How do you grip a protein surface where charges and greasy side chains sit shoulder to shoulder? That was the problem posed by this site on the bacterial peptidoglycan-associated protein. A helix presented glutamates and an arginine among hydrophobic residues, and a neighboring strand offered both nonpolar side chains and exposed backbone. Anything covering this surface would have to make up for the water it displaced.

Here was the target sequence: MKQEEGMKPAQPGAPVETAATSTEAGGSFVVNLDRIYFDFDKFDITAPSRETLAKDAGIIKANPGVKVVIEGHCDERGTSEYNLALGERRASAAKKYLVSLGVDESRLYTISYGEEKPADAGHNEAAWAKNRRVQYSQE

The starting design was a helical minibinder of 63 residues: DLEEVIEDVEEFIDTLFEFADALEENEDNREEVRILDRVIRDALKLKTALHRLLFRLERRAAQ

Folding the sequences together gives this model.
Amino acid sequence: MKQEEGMKPAQPGAPVETAATSTEAGGSFVVNLDRIYFDFDKFDITAPSRETLAKDAGIIKANPGVKVVIEGHCDERGTSEYNLALGERRASAAKKYLVSLGVDESRLYTISYGEEKPADAGHNEAAWAKNRRVQYSQE
Amino acid sequence: DLEEVIEDVEEFIDTLFEFADALEENEDNREEVRILDRVIRDALKLKTALHRLLFRLERRAAQ
Repeated sequence: MKQEEGMKPAQPGAPVETAATSTEAGGSFVVNLDRIYFDFDKFDITAPSRETLAKDAGIIKANPGVKVVIEGHCDERGTSEYNLALGERRASAAKKYLVSLGVDESRLYTISYGEEKPADAGHNEAAWAKNRRVQYSQE
Repeated sequence: DLEEVIEDVEEFIDTLFEFADALEENEDNREEVRILDRVIRDALKLKTALHRLLFRLERRAAQ
């Protein structure tokens, strides 16, 4: 389960990227994986995030040949240097967990954007919770 | 190849994080941790640049 404020399939505002869950979304190599979220100043993989990553691992393994960039993101609090490192730790933790579930390490790359690419530019806890995340891109 | 270089850089960064964590257990290492944080920042910027180069090369090769 992702640590998202108000984010569940039955709740509004849950940006579930479901096109990658084996649908025919313009090609078999397009995967959309669910974001995971973090507490302030943390990079540990929480129990809800472990459930989300287990689903993601299944999707990645079902789509051979797809390479995934794991993007680490932070809210704006702290220095840019600090947040660049924190984002990488978040992305690396997600990568290590996916590898522990059998995803081939060579299919996973990490990058950190620190605080530079907020999902929500607001200056409040609701926005910051959305920004403390790992999200994914392909190539 | 560039993908292999990027993987090596990622492992290097993980090692730096482990070393920084070990140093931080002792407050006497404060200056050394500060220096290491700058090294980590620079390594992360290097990795980001390598990723951008890789994506650029792959897009051009797909034509």

Nobody measured binding here; every structure and effect came from a prediction model. Each trial made one or more swaps in the binder and was compared with the current lead, the best design up to that point.

Engineered into the starting design, Lys47Arg tightened predicted binding. On the binder's second helix, the lysine had formed a salt bridge with the target's Glu88 and hydrogen bonds to Thr110, including its backbone. Arginine kept all of these, and its broad guanidinium group may have spanned them more comfortably. Elsewhere, the binder's Glu58 paired with the target's Lys67, while its Glu3 and Glu10 lost their salt bridges, so the cause was not necessarily local. This became the current lead.

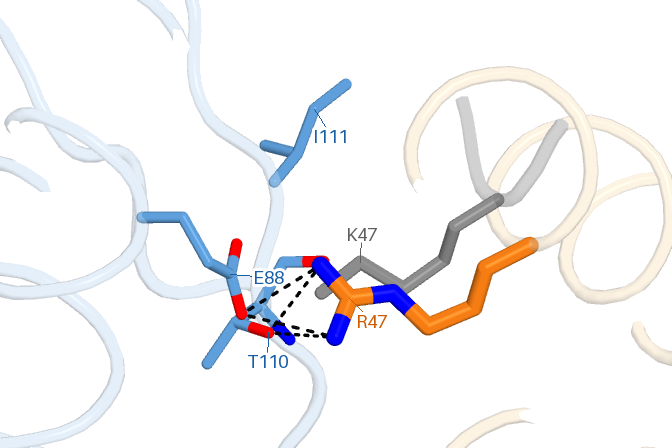
Lys47Arg beside the target's Glu88, Thr110 and Ile111, with the old side chain in gray, the new one in orange and target residues in blue. The close-ups each come from a single predicted structure, whose polar contacts are dashed; the text counts only contacts that most of the models share.

Now, when it came to Asp21Glu + His51Phe, predicted binding stayed about where it was. On the first helix, Asp21 had formed a salt bridge with the target's Arg89, which the longer glutamate only grazed. On the second, phenylalanine kept the histidine's contact with the target's Tyr109 and reached Ile111 too. A loss and a gain may have cancelled, and the lead stood.

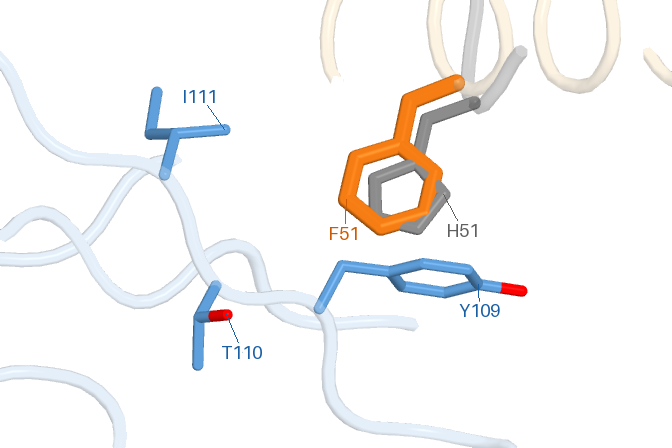
His51Phe near the target's Tyr109, Thr110 and Ile111.

The Arg47Lys + Phe55Ile pair seemed to hurt modelled binding. Lysine again engaged the target's Glu88 and Thr110, and the salt bridges from the binder's Glu3 and Glu10 returned, but to no avail. Isoleucine stayed against the target's Glu139 while losing the phenylalanine's contact with Tyr109. Undoing the earlier gain probably cost something, and the missing ring may have added to it.

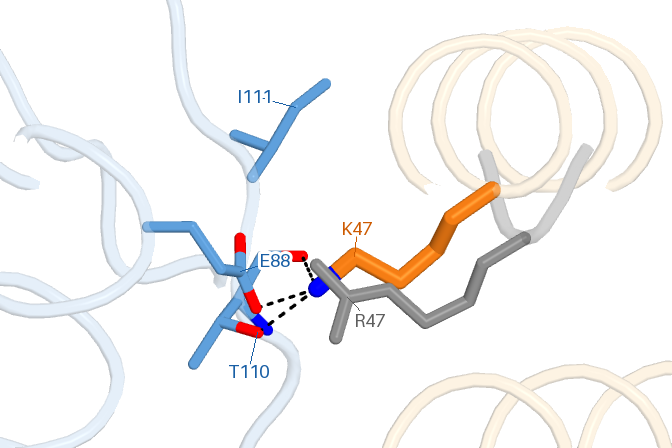
Arg47Lys with the target's Glu88, Thr110 and Ile111.

When Phe17His was introduced into the current lead, predicted binding declined sharply. From the first helix, Phe17 had lain across the target's Ala85, Glu88 and Arg89, where a methyl group and the carbon stems of charged side chains offered a nonpolar seat. With histidine, the model could not place the binder reliably. A smaller, more polar ring was presumably a poor cover for that patch.

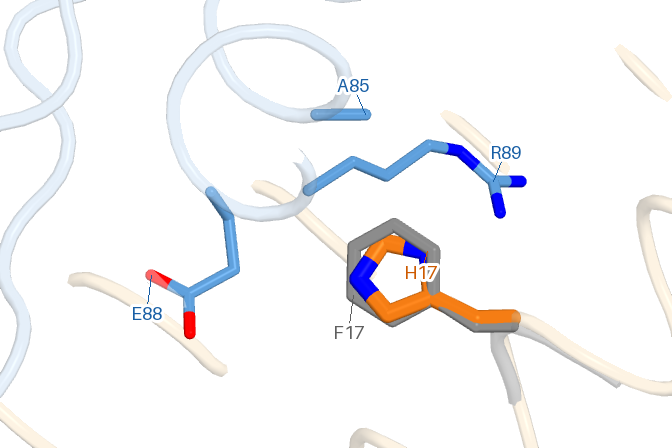
Phe17His, with the variant laid onto the earlier design's pose, beside the target's Ala85, Glu88 and Arg89.

Here was the takeaway for Phe17Trp + Asp21Pro: computed binding deteriorated badly. No trustworthy pose emerged, so any explanation rested on chemistry. Tryptophan may have been too bulky for the phenylalanine's seat, while proline removed the charge facing the target's Arg89 and could have distorted the helix. This trial could not divide the blame.

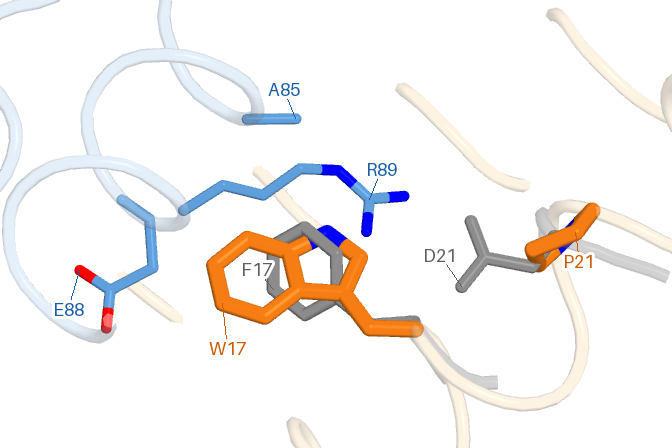
Phe17Trp + Asp21Pro, laid onto the earlier design's pose, near the target's Ala85, Glu88 and Arg89.

Put simply, Arg41Leu was predicted to make the binder stick far less tightly. This second-helix arginine had done double duty, resting against the target's Glu81 and Leu84 while forming a salt bridge with Glu81. With leucine, the pose became uncertain. The position apparently needed the arginine's reach, its charge, or both.

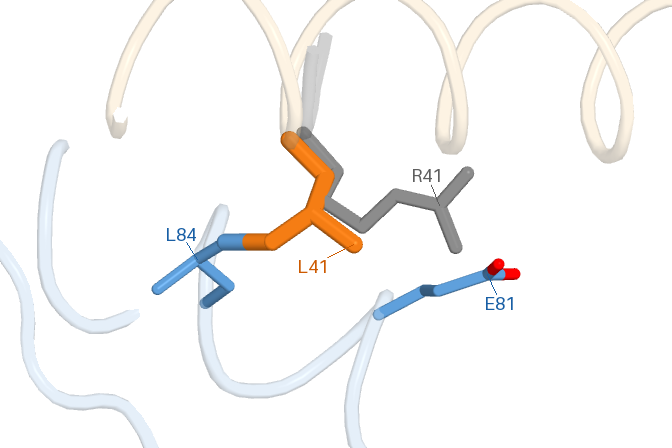
Arg41Leu next to the target's Glu81 and Leu84.

Built into the current lead, Lys45Tyr + His51Ile strengthened predicted binding. Lys45, on the second helix, had made no lasting contact, whereas tyrosine leaned against the target's Leu84 and hydrogen-bonded to Glu116. Isoleucine extended position 51's contact from the target's Tyr109 to Ile111, a natural hydrophobic match. The binder's Arg52 also gained a hydrogen bond to the target's Tyr113, and its Glu3 and Glu10 recovered their salt bridges. Neither swap could claim sole credit, and both were carried forward in the new lead.

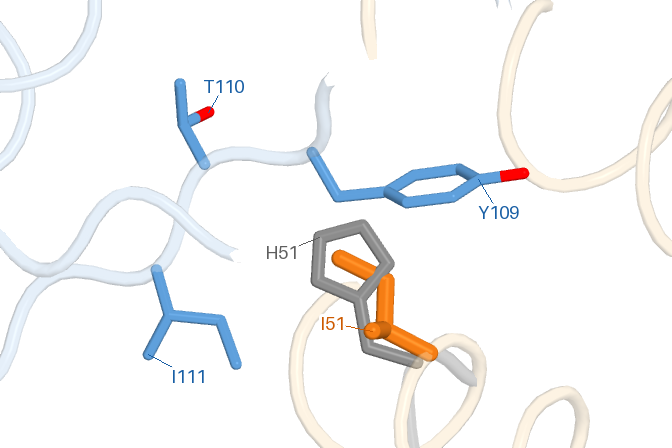
His51Ile, with the old binder laid onto the new pose, beside the target's Tyr109, Thr110 and Ile111.

As for Glu3Ala + Arg59Val, predicted binding got worse. These swaps sat near opposite ends of the binder chain. Alanine gave up the salt bridge to the target's Lys67 and merely brushed Tyr109, while valine lost the arginine's contact with Glu139. Shortening either side chain could have been responsible.

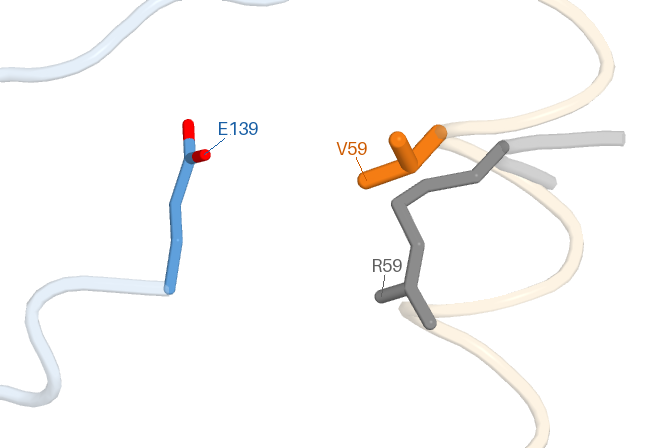
Arg59Val near the target's Glu139.

The Tyr45Phe + Ile51Val change appeared to weaken modelled binding. Phenylalanine still met the target's Leu84 but had no hydroxyl to offer Glu116. Valine kept the contacts with the target's Tyr109 and Ile111 and even added Val69. The lost hydrogen bond was the most visible suspect, although the smaller valine may also have filled its space less well.

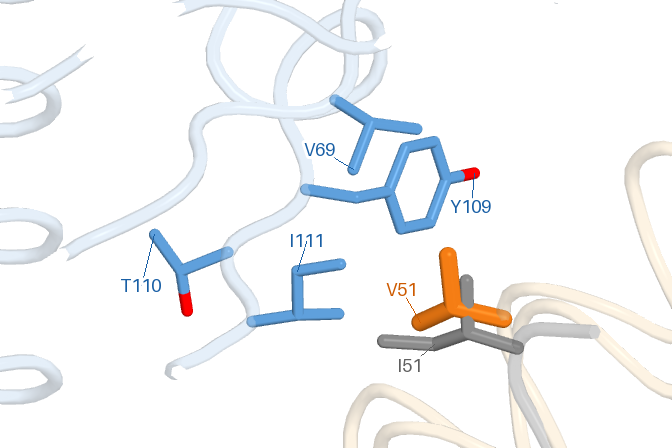
Ile51Val among the target's Val69, Tyr109, Thr110 and Ile111.

When Ile6Leu + Leu44His went into the current lead, predicted binding fell steeply. Ile6, on the first helix, had rested on the target's Tyr109, and Leu44, in the middle of the second, on Leu84 and Glu88. The variant had no dependable pose. Putting a polar ring against the target's leucine looked more disruptive than exchanging one isomer for another, but that remained an inference.

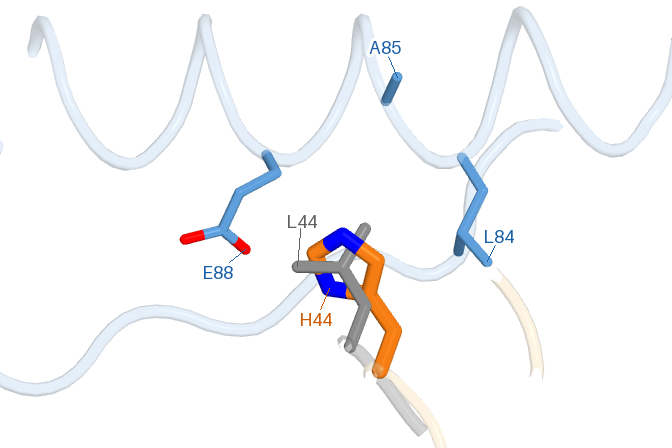
Leu44His by the target's Leu84, Ala85 and Glu88.

The verdict on Leu44Trp was that computed binding deteriorated greatly. Tryptophan still touched the target's Leu84 and Glu88, but the interface around it changed. The binder's Phe17 lost contact with Glu88, its Glu3 and Glu10 lost their salt bridges, and its Asp37 came close to the target's like-charged Glu81. The large ring probably wedged the binder out of position. Taken with the histidine variant, this suggested a space suited to a compact aliphatic side chain.

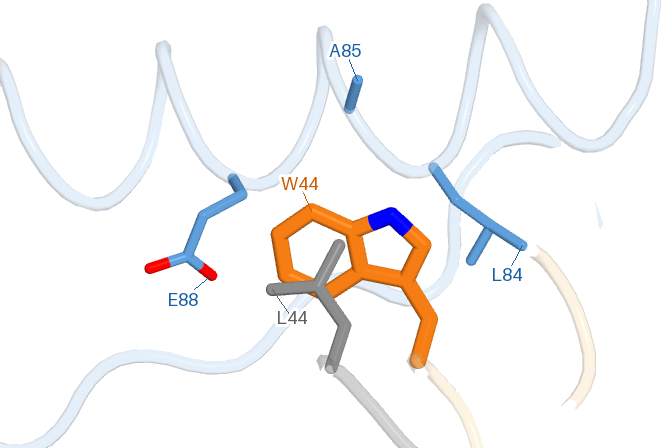
Leu44Trp against the target's Leu84, Ala85 and Glu88.

In plain terms, Phe17Ile left the binder with a much looser predicted grip. Isoleucine made no sustained contact with the target, where the ring had covered Ala85, Glu88 and Arg89. Being hydrophobic was evidently not enough, and the size and flat face of phenylalanine seemed to matter.

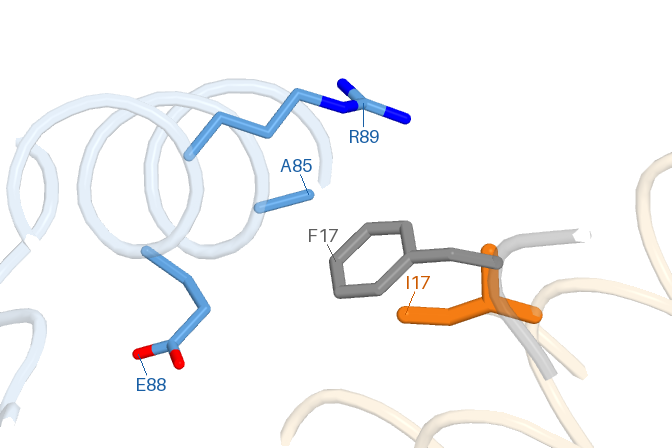
Phe17Ile facing the target's Ala85, Glu88 and Arg89.

Engineered into the current lead, Asp21Ala + Arg59Tyr loosened predicted binding. Alanine abandoned the salt bridge with the target's Arg89. Tyrosine kept position 59 in contact with the target's Glu139, though without a positive charge to complement it. Either lost charge might have explained the decline.

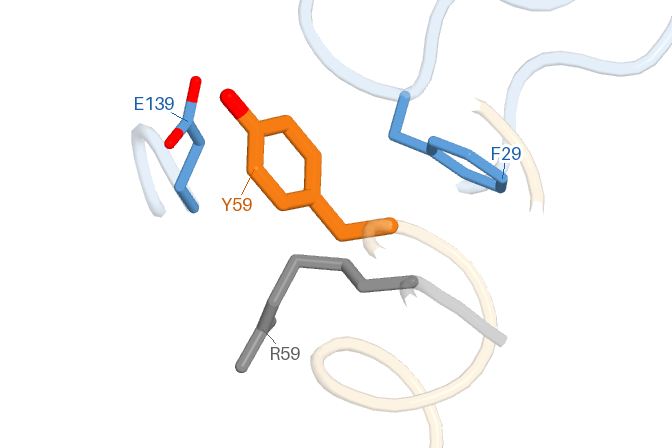
Arg59Tyr near the target's Phe29 and Glu139.

Now, with Asp21Pro, predicted binding got worse. The salt bridge to the target's Arg89 disappeared, and proline, which cannot donate a backbone hydrogen bond, may have strained the helix as well. The drop was smaller than when this swap accompanied Phe17Trp, hinting that tryptophan had done harm of its own, although that trial used an earlier lead.

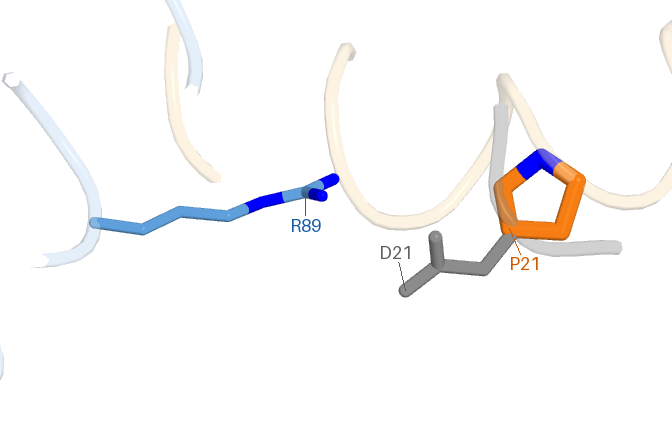
Asp21Pro opposite the target's Arg89.

The Phe17Asn + Asp21Phe change seemed to hurt modelled binding severely. Neither new residue stayed in touch with the target, so the first helix lost both its ring contact and its salt bridge to Arg89. The second helix shifted its contacts too: Arg52 found the target's Glu71 and Ser137, while Arg47 lost a hydrogen bond to Thr110. A ring one turn along was apparently no substitute for the ring at position 17.

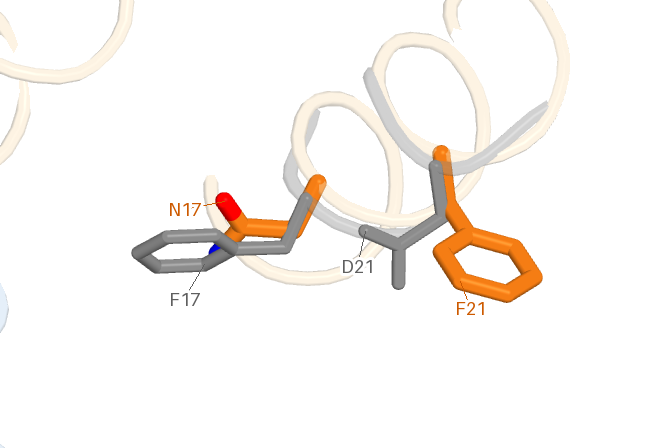
Phe17Asn + Asp21Phe, with the old binder laid onto the new pose and no target residue close enough to be drawn.

When Ala20Leu + Asp37Leu was introduced into the current lead, predicted binding improved. Neither original residue had held on to the target. Leu37, on the second helix, now settled against the target's Tyr82, and Leu20, on the first, lightly touched Arg89. The binder's Glu24 also formed a salt bridge with Arg89, and its Arg38 reached Glu81. New hydrophobic contact and the removal of an acid near the target's Glu81 were both plausible reasons, though the swaps were not tested apart. The pair was kept in the new lead.

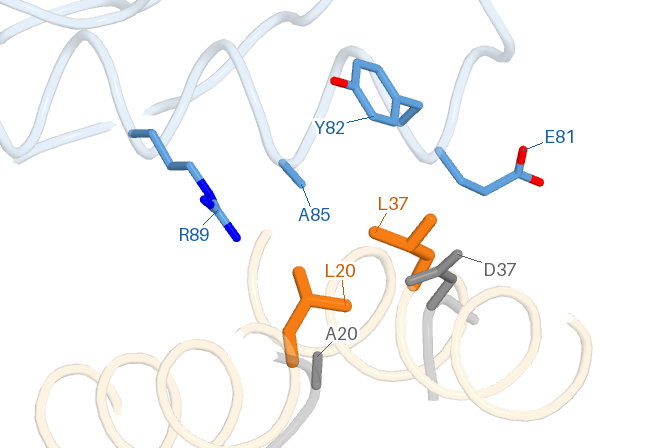
Ala20Leu + Asp37Leu around the target's Glu81, Tyr82, Ala85 and Arg89.

Here was the takeaway for Arg34Gln + Ala62Asn: predicted binding held roughly steady. Position 34, on the second helix, had no regular target partner before or after. Near that helix's far end, Ala62 had only skimmed the target's loop residues Thr23, Ala25 and Gly26, and asparagine did not engage them. There seemed little to lose, and the lead was unchanged.

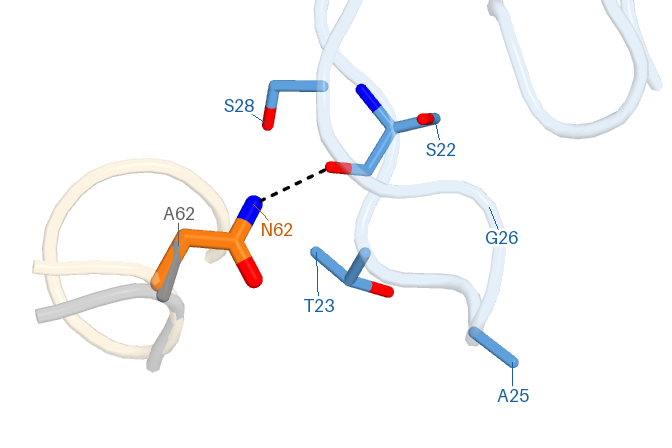
Ala62Asn, from the paired swap, near the target's Ser22, Thr23, Ala25, Gly26 and Ser28.

Put simply, Ala62Asn alone was expected to leave the binder sticking about as before. The faint loop contact vanished again, as did the salt bridge from the binder's Glu24 to the target's Arg89. Neither appeared essential, and the swap was not adopted.

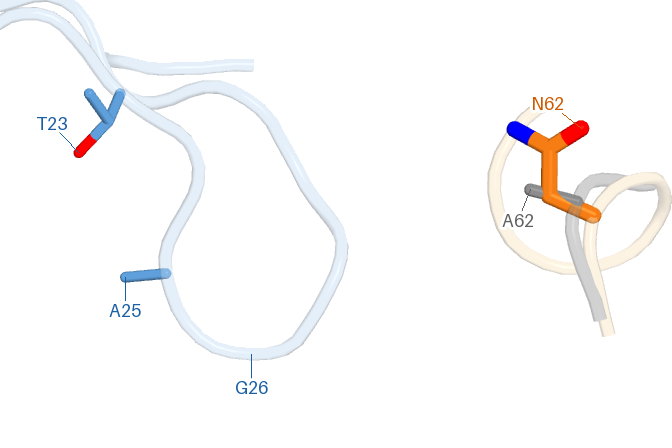
Ala62Asn alone, beside the target's Thr23, Ala25 and Gly26.

The best design overall therefore carried Ala20Leu + Asp37Leu + Lys45Tyr + Lys47Arg + His51Ile. Its predicted binding was far better than the starting design's, and its interface was modelled with confidence.

This was its sequence: DLEEVIEDVEEFIDTLFEFLDALEENEDNREEVRILLRVIRDALYLRTALIRLLFRLERRAAQ

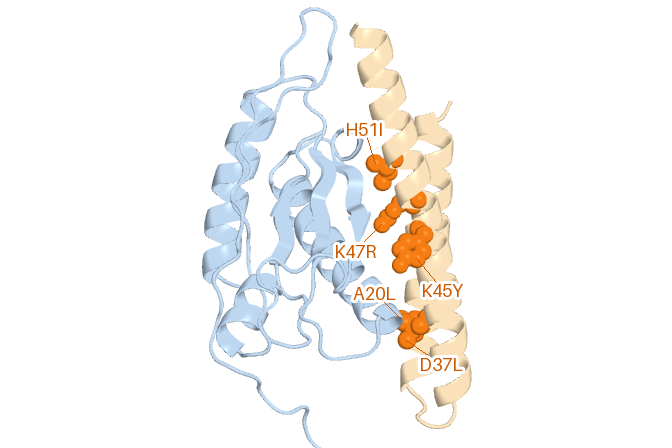
The final complex, with the target in pale blue, the binder in pale orange and the side chains that differ from the start as orange spheres.

So what did this target want from a binder? Against its helix, the predictions favored phenylalanine at binder position 17 over Ala85, Glu88 and Arg89, a compact leucine at 44 against Leu84, and arginine at 41 paired with Glu81. Single swaps at each of these positions brought large predicted losses. The predictions also favored arginine at 47, linking the target's Glu88 to Thr110, and aspartate at 21, facing its Arg89.

Around that core, with evidence only from paired swaps, they favored tyrosine at 45 to reach the target's Leu84 and Glu116, isoleucine at 51 and phenylalanine at 55 along its Tyr109 strand, and leucines at 20 and 37. Keeping the binder's Glu3 and Arg59 also looked prudent, while positions 34 and 62 tolerated the changes tried. What the predictions disfavored was polar or ill-fitting side chains at 17 and 44, proline within the first helix, and giving up a well-placed charge for a nonpolar group.